A Helical Minibinder for a Chymotrypsin-2-like Protein

Our target is a chymotrypsin-2-like protein from Obtectomera, a group of moths and butterflies.

Target sequence: MNFFIFCLYMGIIGHFRITALPFQASSEIQSLKHRIVGGEDAPKNYAPHMAALVVGEILTNLMCGGSIVSKRHILTAAHCIDPFVTWQGQLLETFRGAVGTNQWETANYYVEFSHFTNHPNWHSSFLKNDVGVLFLVEELRLNDNVAIVPLNFDWVDEGENSFVTGWGRIWAWGPIPDKLQLLYVNTISGQDCEDKVREAAIEWGWAPPIDPNIEICTLHSPGYGMCNGDSGSALVSVKTGKQSGIVSWGFACALGAPDVFTRISGVKDFLKSIIGD

The site lies mostly in loops. On the target, acidic Glu57 sits beside hydrophobic Ile58 and Leu59. Val55, Met63, Pro83, Phe84 and Leu92 offer more nonpolar surface, and another patch includes Ser125, Phe126, Leu127 and Trp206.

Our starting binder has 94 residues: GRLKEYRAFKASGASPKAIRLLETLFTLLEMLDDITVKIRMLQFEKDVLVAHGQEDSQPVKDLSEAIDFLEDAYAKFSALADFVRGEYEAAKGQ

Predicted starting complex, target first:
């Protein structure tokens, strides 16, 4: 690629994503020491279930996360699939999964998608039933870096110590990190989530109502949480090793408010109908 | 995809100038595709907020500024891609 064109592109699009300086009067930049906001670099092979959902062949860009839930299925958020669906219902050809690596930019194992299925009651205006399944053209070759995460179809109570891994921004309007980030979080009750989202909405603006039957929430502290690009990534229980949630939405980013996930048990009939038990 | 077409053109024995122009053109077209997807994702977030009475909120203003910036970038890269396409067509015809 021509060096001048690349520098101009990075100046307009890449630096825009990293710095956002042309659009910010001031920057409340979080510490750059941690990723996700406030996370850490994930150890090698810690999250072999993770897929980076990317677009482009020559200039590859990260869009979302996903999880390997079978040899032929990647689980993600429905709002991560919708931008890549044409008017005729087909996926963009350059929309692919990168697997087997913590560094999505230098991935050497890509998977292609034949089609998708979003939850039949996916509600984009309220971000409800925010789940979709990407179907692989070929079966995955499993190894130490490429592995299936078991799904937890049972109800997960509050206080479940969990982790999320993702390549999302390290602060609002900040850069997409090279290396997969890891953050430990704890689930909270549906009532506590409703109350804290209501409190946060007073300060930071409107949010959709919480449905605890189909959504599960986590809470950390200010400076620690999910950000744009973490959508579709798995919430995994430390104790069971099973996926309990899918990153859906929150107050961008790391403002000390709950992060909201699609609850796996709340969408179990949909998932079992596609993936099986 | 564009990468497969580029490699086939390179293997066809085309001139070095035409090969470089096609590489540049396909890179610009991928930049335009990326900008388009980013605009769609930002517009989705904006549309959710506007649908719920938040059109005067600071988040909507920020999203609108980002979309405007990306639309301007799209126009600039599109004009450059048109110029490079013309140079490529001229070079491959020699």
């Amino acid at each position: 690629m021509n060096f001048f064109i690349f520098c101009l592109y990075m100046g307009i699009i890449g630096h825009f994503r990293i710095t956002a300086l042309p659009f910010q009067a001031s920057s409340e930049i979080q510490s750059l020491k941690h990723r996700i906001v406030g996370g850490e670099d994930a150890p090698k092979n810690y999250a072999p279930h993770m897929a980076a959902l990317v677009v482009g062949e020559i200039l590859t860009n990260l869009m979302c996360g996903g999880s390997i839930v079978s040899k032929r299925h990647i689980l993600t958020a429905a709002h991560c699939i919708d931008p890549f669906v044409t008017w005729q219902g087909q996926l963009l050809e350059t929309f692919r999964g990168a697997v087997g690596t913590n560094q999505w930019e230098t991935a050497n194992y890509y998977v292609e998608f034949s089609h998708f299925t979003n939850h039949p009651n996916w509600h984009s205006s309220f971000l409800k039933n925010d789940v979709g399944v990407l179907f692989l053209v070929e079966e995955l070759r499993l190894n130490d870096n490429v592995a299936i995460v078991p799904l937890n179809f049972d109800w997960v109570d509050e206080g479940e110590n969990s982790f999320v891994t993702g390549w999302g921004r390290i602060w609002a309007w900040g850069p997409i990190p090279d290396k997969l980030q890891l953050l430990y979080v704890n689930t909270i009750s549906g009532q506590d989530c409703e109350d804290k989202v209501r409190e946060a909405a007073i300060e930071w603006g409107w949010a959709p109502p919480i449905d605890p039957n189909i959504e599960i929430c986590t809470l950390h502290s200010p400076g620690y949480g999910m950000c744009n690009g973490d959508s579709g990534s798995a919430l995994v229980s430390v104790k069971t090793g099973k996926q309990s949630g899918i990153v859906s939405w929150g107050f961008a980013c790391a403002l000390g408010a709950p992060d909201v996930f699609t609850r796996i048990s709340g969408v179990k009939d949909f998932l079992k109908s596609i993936i099986g038990d | 995809g564009r990468l497969k077409e580029y490699r086939a053109f390179k293997a066809s024995g085309a001139s070095p100038k035409a090969i470089r122009l096609l590489e540049t053109l396909f890179t610009l077209l991928e930049m335009l595709d990326d900008i388009t997807v980013k605009i769609r994702m930002l517009q989705f977030e904006k549309d959710v907020l506007v649908a719920h009475g938040q059109e005067d909120s600071q988040p909507v203003k920020d999203l609108s500024e980002a979309i405007d910036f990306l639309e301007d970038a799209y126009a600039k890269f599109s004009a450059l891609a048109d110029f490079v396409r013309g140079e490529y067509e001229a070079a491959k015809g020699q």

Every structure here comes from a model, and every effect on binding is computed from those structures rather than measured. Each variant makes one substitution in the incumbent, the best design so far.

At the outset, the binder cannot be placed reliably on the target, so its Glu30, in helix 2, has no known partners. Should Glu30 to Gly be avoided?

Prediction: Yes, binding drops. The placement remains uncertain, so contacts cannot tell us why, though glycine's flexibility tends to destabilize helices. We keep the starting design.

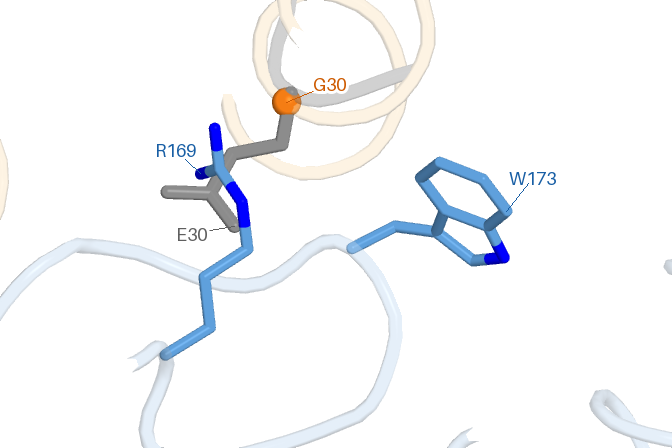
Glu30 to Gly, with the old binder laid onto the new pose, the old side chain in gray, the new residue in orange, and target Arg169 and Trp173 in blue. The close-ups each come from a single predicted structure, whose polar contacts are dashed; the text follows the consensus of the predictions, so the two can differ.

Binder Asp34, also in helix 2, likewise has no contacts we can trust. What does Asp34 to Ile do to binding?

Prediction: It improves it greatly. The binder now takes a definite position, with Ile34 against target Leu59 and Asn61. Burying a carboxylate is costly, and a branched hydrocarbon probably suits the surface around Leu59 much better. This variant becomes the incumbent.

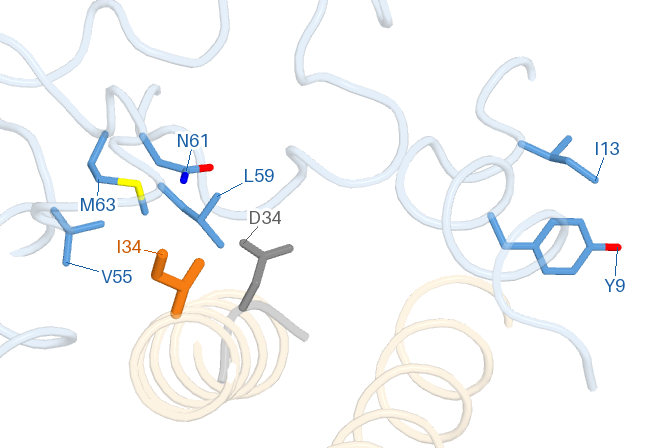
Asp34 to Ile, with target Val55, Leu59, Asn61 and Met63.

Binder Glu30 now lies against target Gly56, Glu57 and Ile58. It hydrogen bonds to the backbone of Glu57, Ile58 and Leu59, despite Glu57's nearby negative charge. Is the binder weaker or stronger with Glu30 to Gln?

Prediction: Much weaker, and its placement becomes uncertain again. Glutamine is similar in size but neutral, which suggests that this loop's backbone favors a charged hydrogen bond acceptor. Glu30 stays.

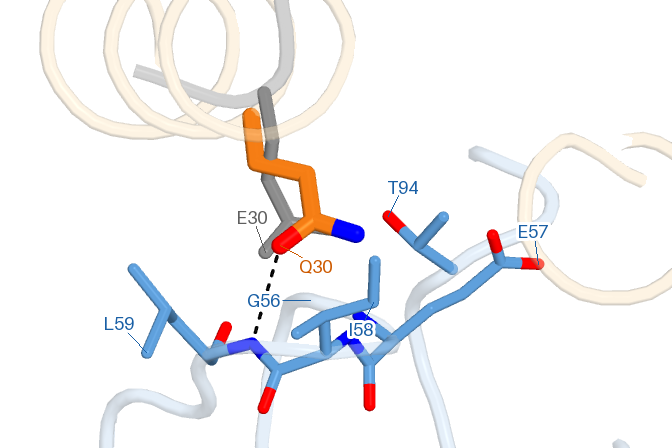
Glu30 to Gln, with the target loop from Gly56 to Leu59.

Consider Val37 to Leu, in binder helix 2, where the valine rests on target Phe84. Does it raise, lower or preserve binding?

Prediction: It preserves it. Leucine reaches target Val55 as well as Phe84, and the binder shifts. Either hydrophobic side chain seems adequate, and we keep valine.

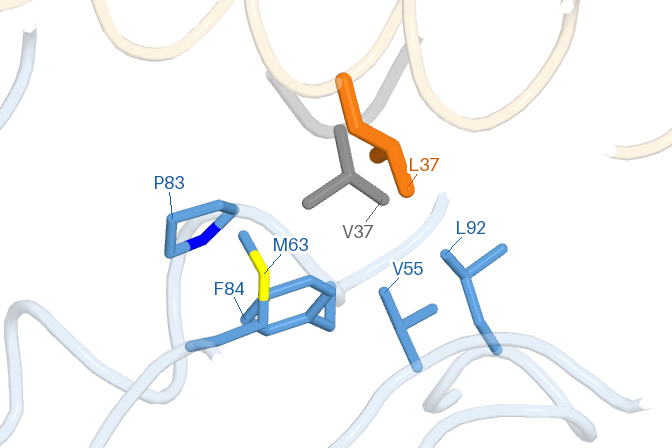
Val37 to Leu, with target Val55, Met63 and Phe84.

Binder Phe26, in helix 2, only grazes target Ile58. Does Phe26 to Ile cost us anything?

Prediction: No, binding holds. Isoleucine settles against Ile58 as the binder moves, so an aromatic ring appears unnecessary here. With no clear gain, the incumbent stands.

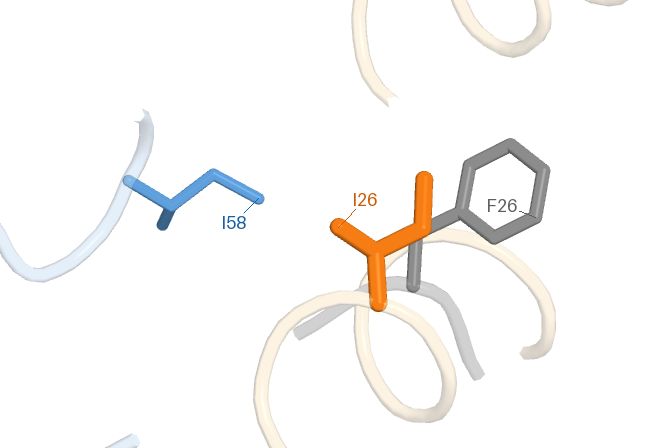
Phe26 to Ile, with target Ile58.

In binder helix 3, Phe77 makes no consistent contact with the target. Should Phe77 to Asp be avoided?

Prediction: No, it boosts binding greatly. The binder repositions, but Asp77 has no consistent partner either, so direct contacts do not explain the gain. Trading a hydrophobic ring for a charge may alter how the helices sit, or discourage a competing way of docking. We carry Asp77 forward with Ile34.

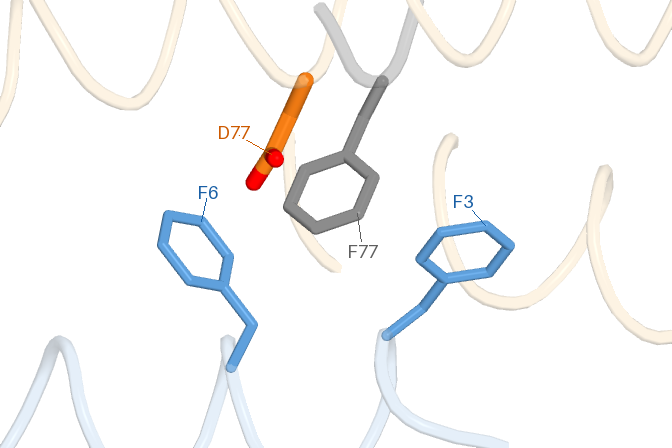
Phe77 to Asp, with target Phe3 and Phe6.

Stay with binder Asp77, which has no regular partner on the target. What does Asp77 to Val do to binding?

Prediction: It impairs it. Valine finds no partner either, but the binder shifts: its Val37 gains contact with target Met63, its Met41 loses that contact, and its Lys38 nears the like charge of target Arg169. The cost is probably indirect, and we retain Asp77.

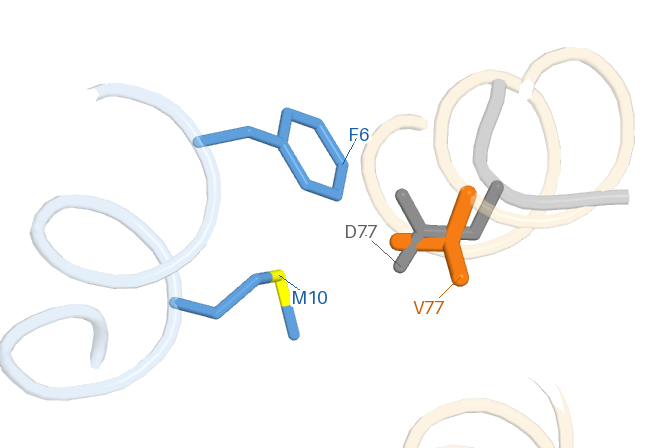
Asp77 to Val, with target Phe6 and Met10.

Binder Phe69, also in helix 3, has no lasting contact with the target. Is binding weaker or stronger with Phe69 to Ile?

Prediction: Neither. The pose changes, but isoleucine does not engage the target either. One hydrophobic residue apparently serves as well as the other, and Phe69 remains.

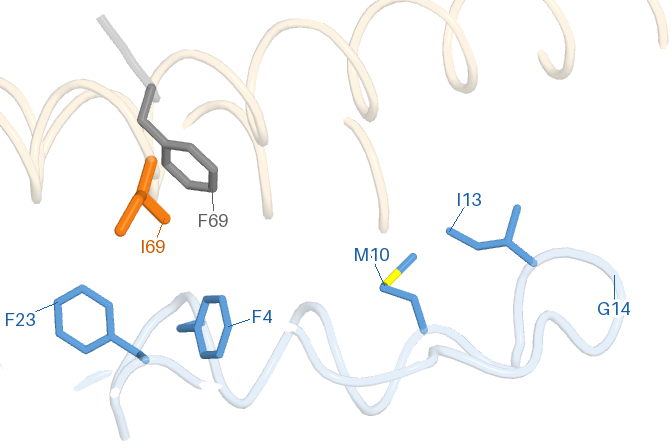
Phe69 to Ile, with target Phe4, Met10, Ile13 and Phe23.

Consider Asp33 to Leu, in binder helix 2, where the aspartate lies against target Leu92. Does it raise, lower or preserve binding?

Prediction: It lowers it sharply. Leu33 still meets Leu92, and in the shifted pose binder Leu3 even picks up target Ile58, so the contacts leave the loss unexplained. Perhaps this position needs a small or polar side chain despite its hydrophobic neighbor. We keep Asp33.

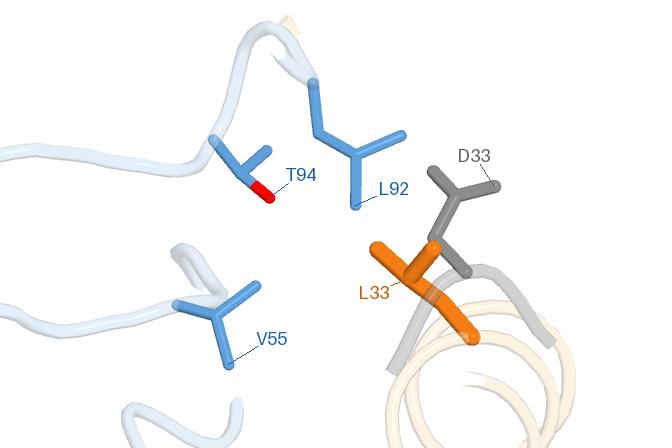
Asp33 to Leu, with target Val55, Leu92 and Thr94.

Farther along helix 2, binder Val48 sits against target Ser125 and Trp206. Does Val48 to Tyr cost us anything?

Prediction: Yes, a great deal of binding is lost. Tyrosine keeps both partners and adds target Phe126, Leu127 and Pro208, but the binder moves. The ring probably pushes the helix out of a better fit, so touching more residues need not help. Val48 stays.

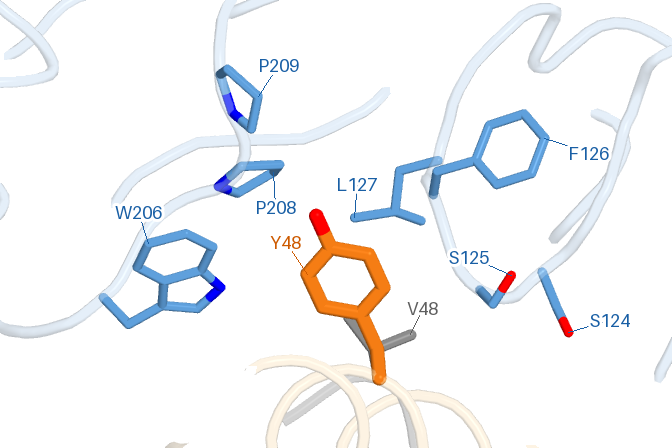
Val48 to Tyr, with target Ser125, Phe126, Leu127, Trp206 and Pro208.

Binder Ile35 is next to Ile34 but has no consistent contact with the target. Should Ile35 to Asn be avoided?

Prediction: Not necessarily; it is about neutral. The pose shifts, and asparagine also stays out of contact. A helix turns about 100 degrees per residue, which likely explains why neighbors can matter so differently. The incumbent is unchanged.

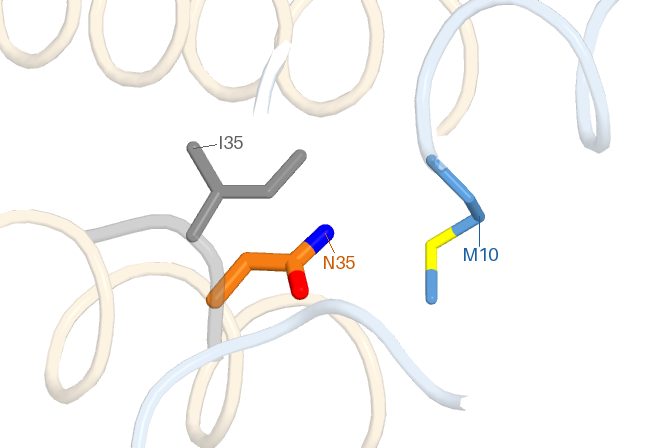
Ile35 to Asn, with target Met10.

Near the end of helix 2, binder His52 nestles against target Ser125, Phe126 and Trp206. What does His52 to Ile do to binding?

Prediction: It impairs it severely. Isoleucine retains only Trp206. As the pose changes, binder Phe44 also loses target His79, and binder Gln54 loses Trp206. Histidine's flat, polar ring probably fits this partly aromatic patch in a way a branched chain cannot. We retain His52.

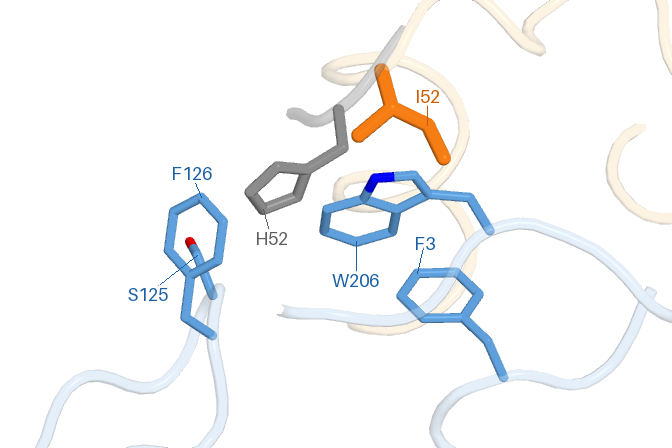
His52 to Ile, with target Ser125, Phe126 and Trp206.

Binder Asp62, in helix 3, has no regular target partner. Is binding weaker or stronger with Asp62 to Phe?

Prediction: Neither. The ring reaches target Trp173 in a shifted pose, but this contact may be too peripheral to pay off. Asp62 stays.

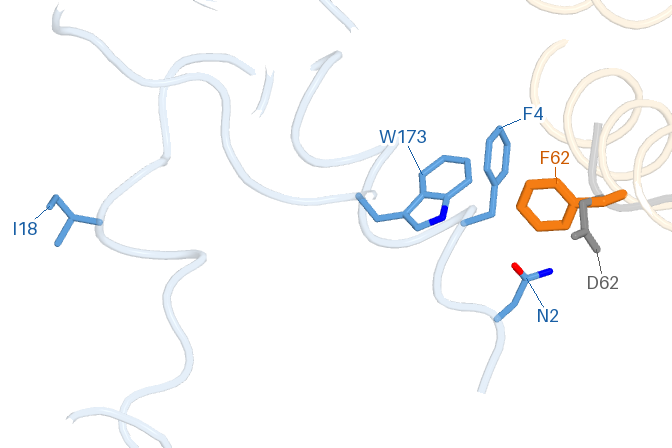
Asp62 to Phe, with target Phe4, Ile18 and Trp173.

Consider Asp77 to Ile, back where the binder's aspartate makes no lasting target contact. Does it raise, lower or preserve binding?

Prediction: It lowers it. The binder moves, and isoleucine gains no partner. Phenylalanine, valine and isoleucine all trail aspartate here, suggesting an indirect preference for charge or polarity. We keep Asp77.

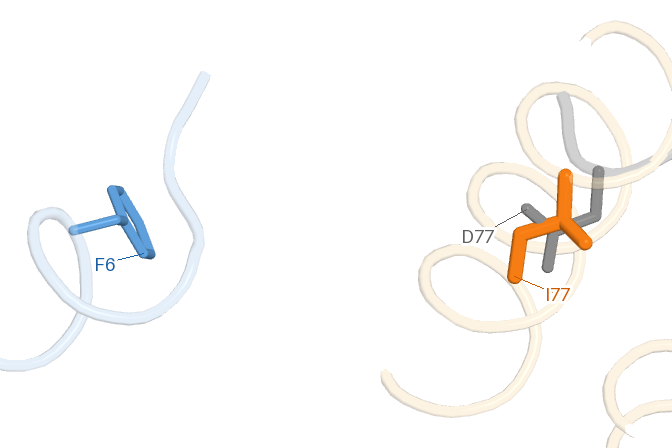
Asp77 to Ile, with target Phe6.

Recall that binder Glu30 touches target Gly56, Glu57 and Ile58 and hydrogen bonds to that loop's backbone, close to Glu57's charge. Does Glu30 to Asp cost us anything?

Prediction: No, it gains binding. Aspartate keeps the backbone bonds to target Glu57, Ile58 and Leu59, rests against Gly56 and Leu59, and no longer sits near Glu57's charge. As the binder adjusts, its Phe26 meets target Ile58, its Asp33 hydrogen bonds to target Thr94, and its Val37 meets target Met63. The shorter side chain probably eases repulsion and draws the helix closer. This variant becomes the incumbent.

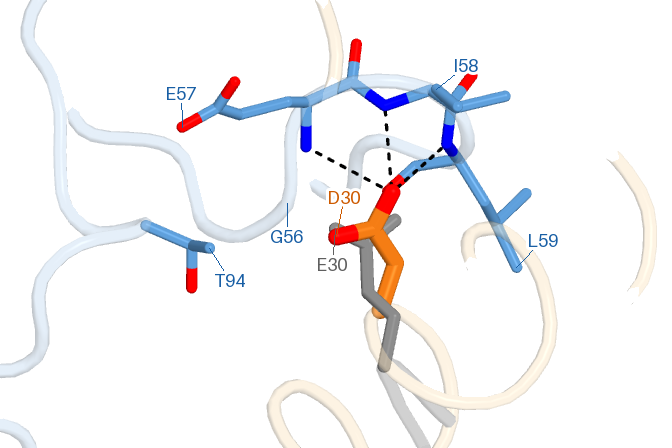
Glu30 to Asp, with target Gly56, Glu57, Ile58, Leu59 and Thr94.

At the binder's amino terminus, Gly1 just brushes target Glu57. Should Gly1 to Ser be avoided?

Prediction: Not necessarily; binding is about the same. The pose shifts and serine hydrogen bonds to Glu57, but such a bond at a mobile chain end, competing with water, is probably worth little. Gly1 remains.

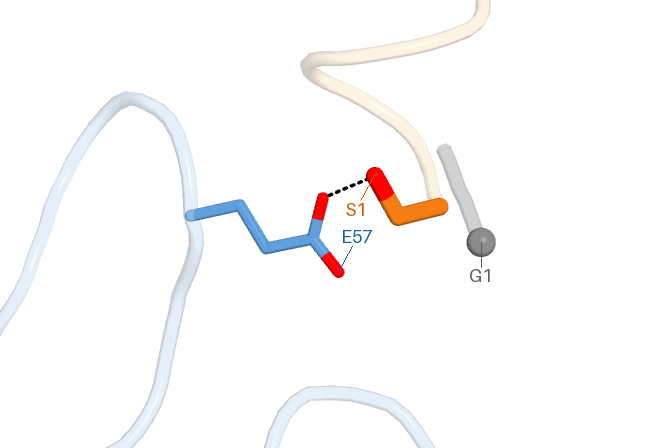
Gly1 to Ser, with target Glu57.

Binder Val48 still rests on target Ser125 and Trp206. What does Val48 to Trp do to binding?

Prediction: It impairs it badly. Tryptophan hydrogen bonds to the backbone of target Ser125 and touches Ser125, Leu127, Trp206 and Pro208, while the binder shifts. As with tyrosine, the likely trouble is bulk. We keep valine.

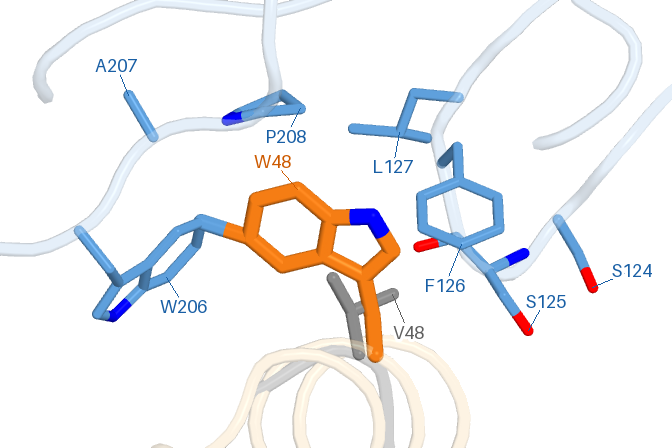
Val48 to Trp, with target Ser125, Leu127, Trp206 and Pro208.

The best design overall combines Asp34 to Ile, Phe77 to Asp and Glu30 to Asp. It is predicted to bind far better than the start, through a confidently modelled interface.

Final sequence: GRLKEYRAFKASGASPKAIRLLETLFTLLDMLDIITVKIRMLQFEKDVLVAHGQEDSQPVKDLSEAIDFLEDAYAKDSALADFVRGEYEAAKGQ

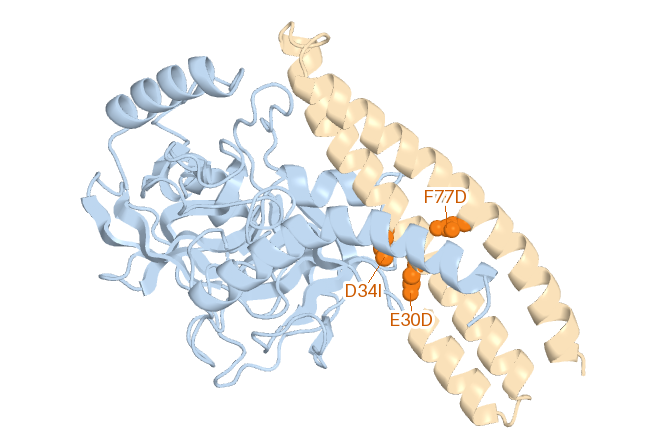
The final complex, with the target in pale blue, the binder in pale orange, and side chains that differ from the start as orange spheres.

So what does this target want from a binder? The predictions favor an interface carried by helix 2. At binder position 30 they favor a carboxylate, preferably aspartate, to grip the target backbone from Glu57 to Leu59. At 34 they favor hydrophobic isoleucine, against target Val55, Leu59 and Asn61. Aspartate suits 33, where it reaches target Thr94, and either valine or leucine serves at 37. At the far end, compact valine at 48 and histidine at 52 fit the target patch around Ser125 and Trp206.

Between these, binder Arg40 hydrogen bonds to the backbone of target Pro83 and Val85, binder Met41 lies on target Met63 and Pro83, and binder Phe44 meets target His79, Trp122, Ser124 and Leu127, though no variant tests these positions.

The predictions argue against glycine or glutamine at binder position 30, leucine at 33, aspartate at 34, large aromatic rings at 48 and isoleucine at 52. They also favor aspartate over hydrophobic residues at 77, even though that position makes no lasting contact with the target.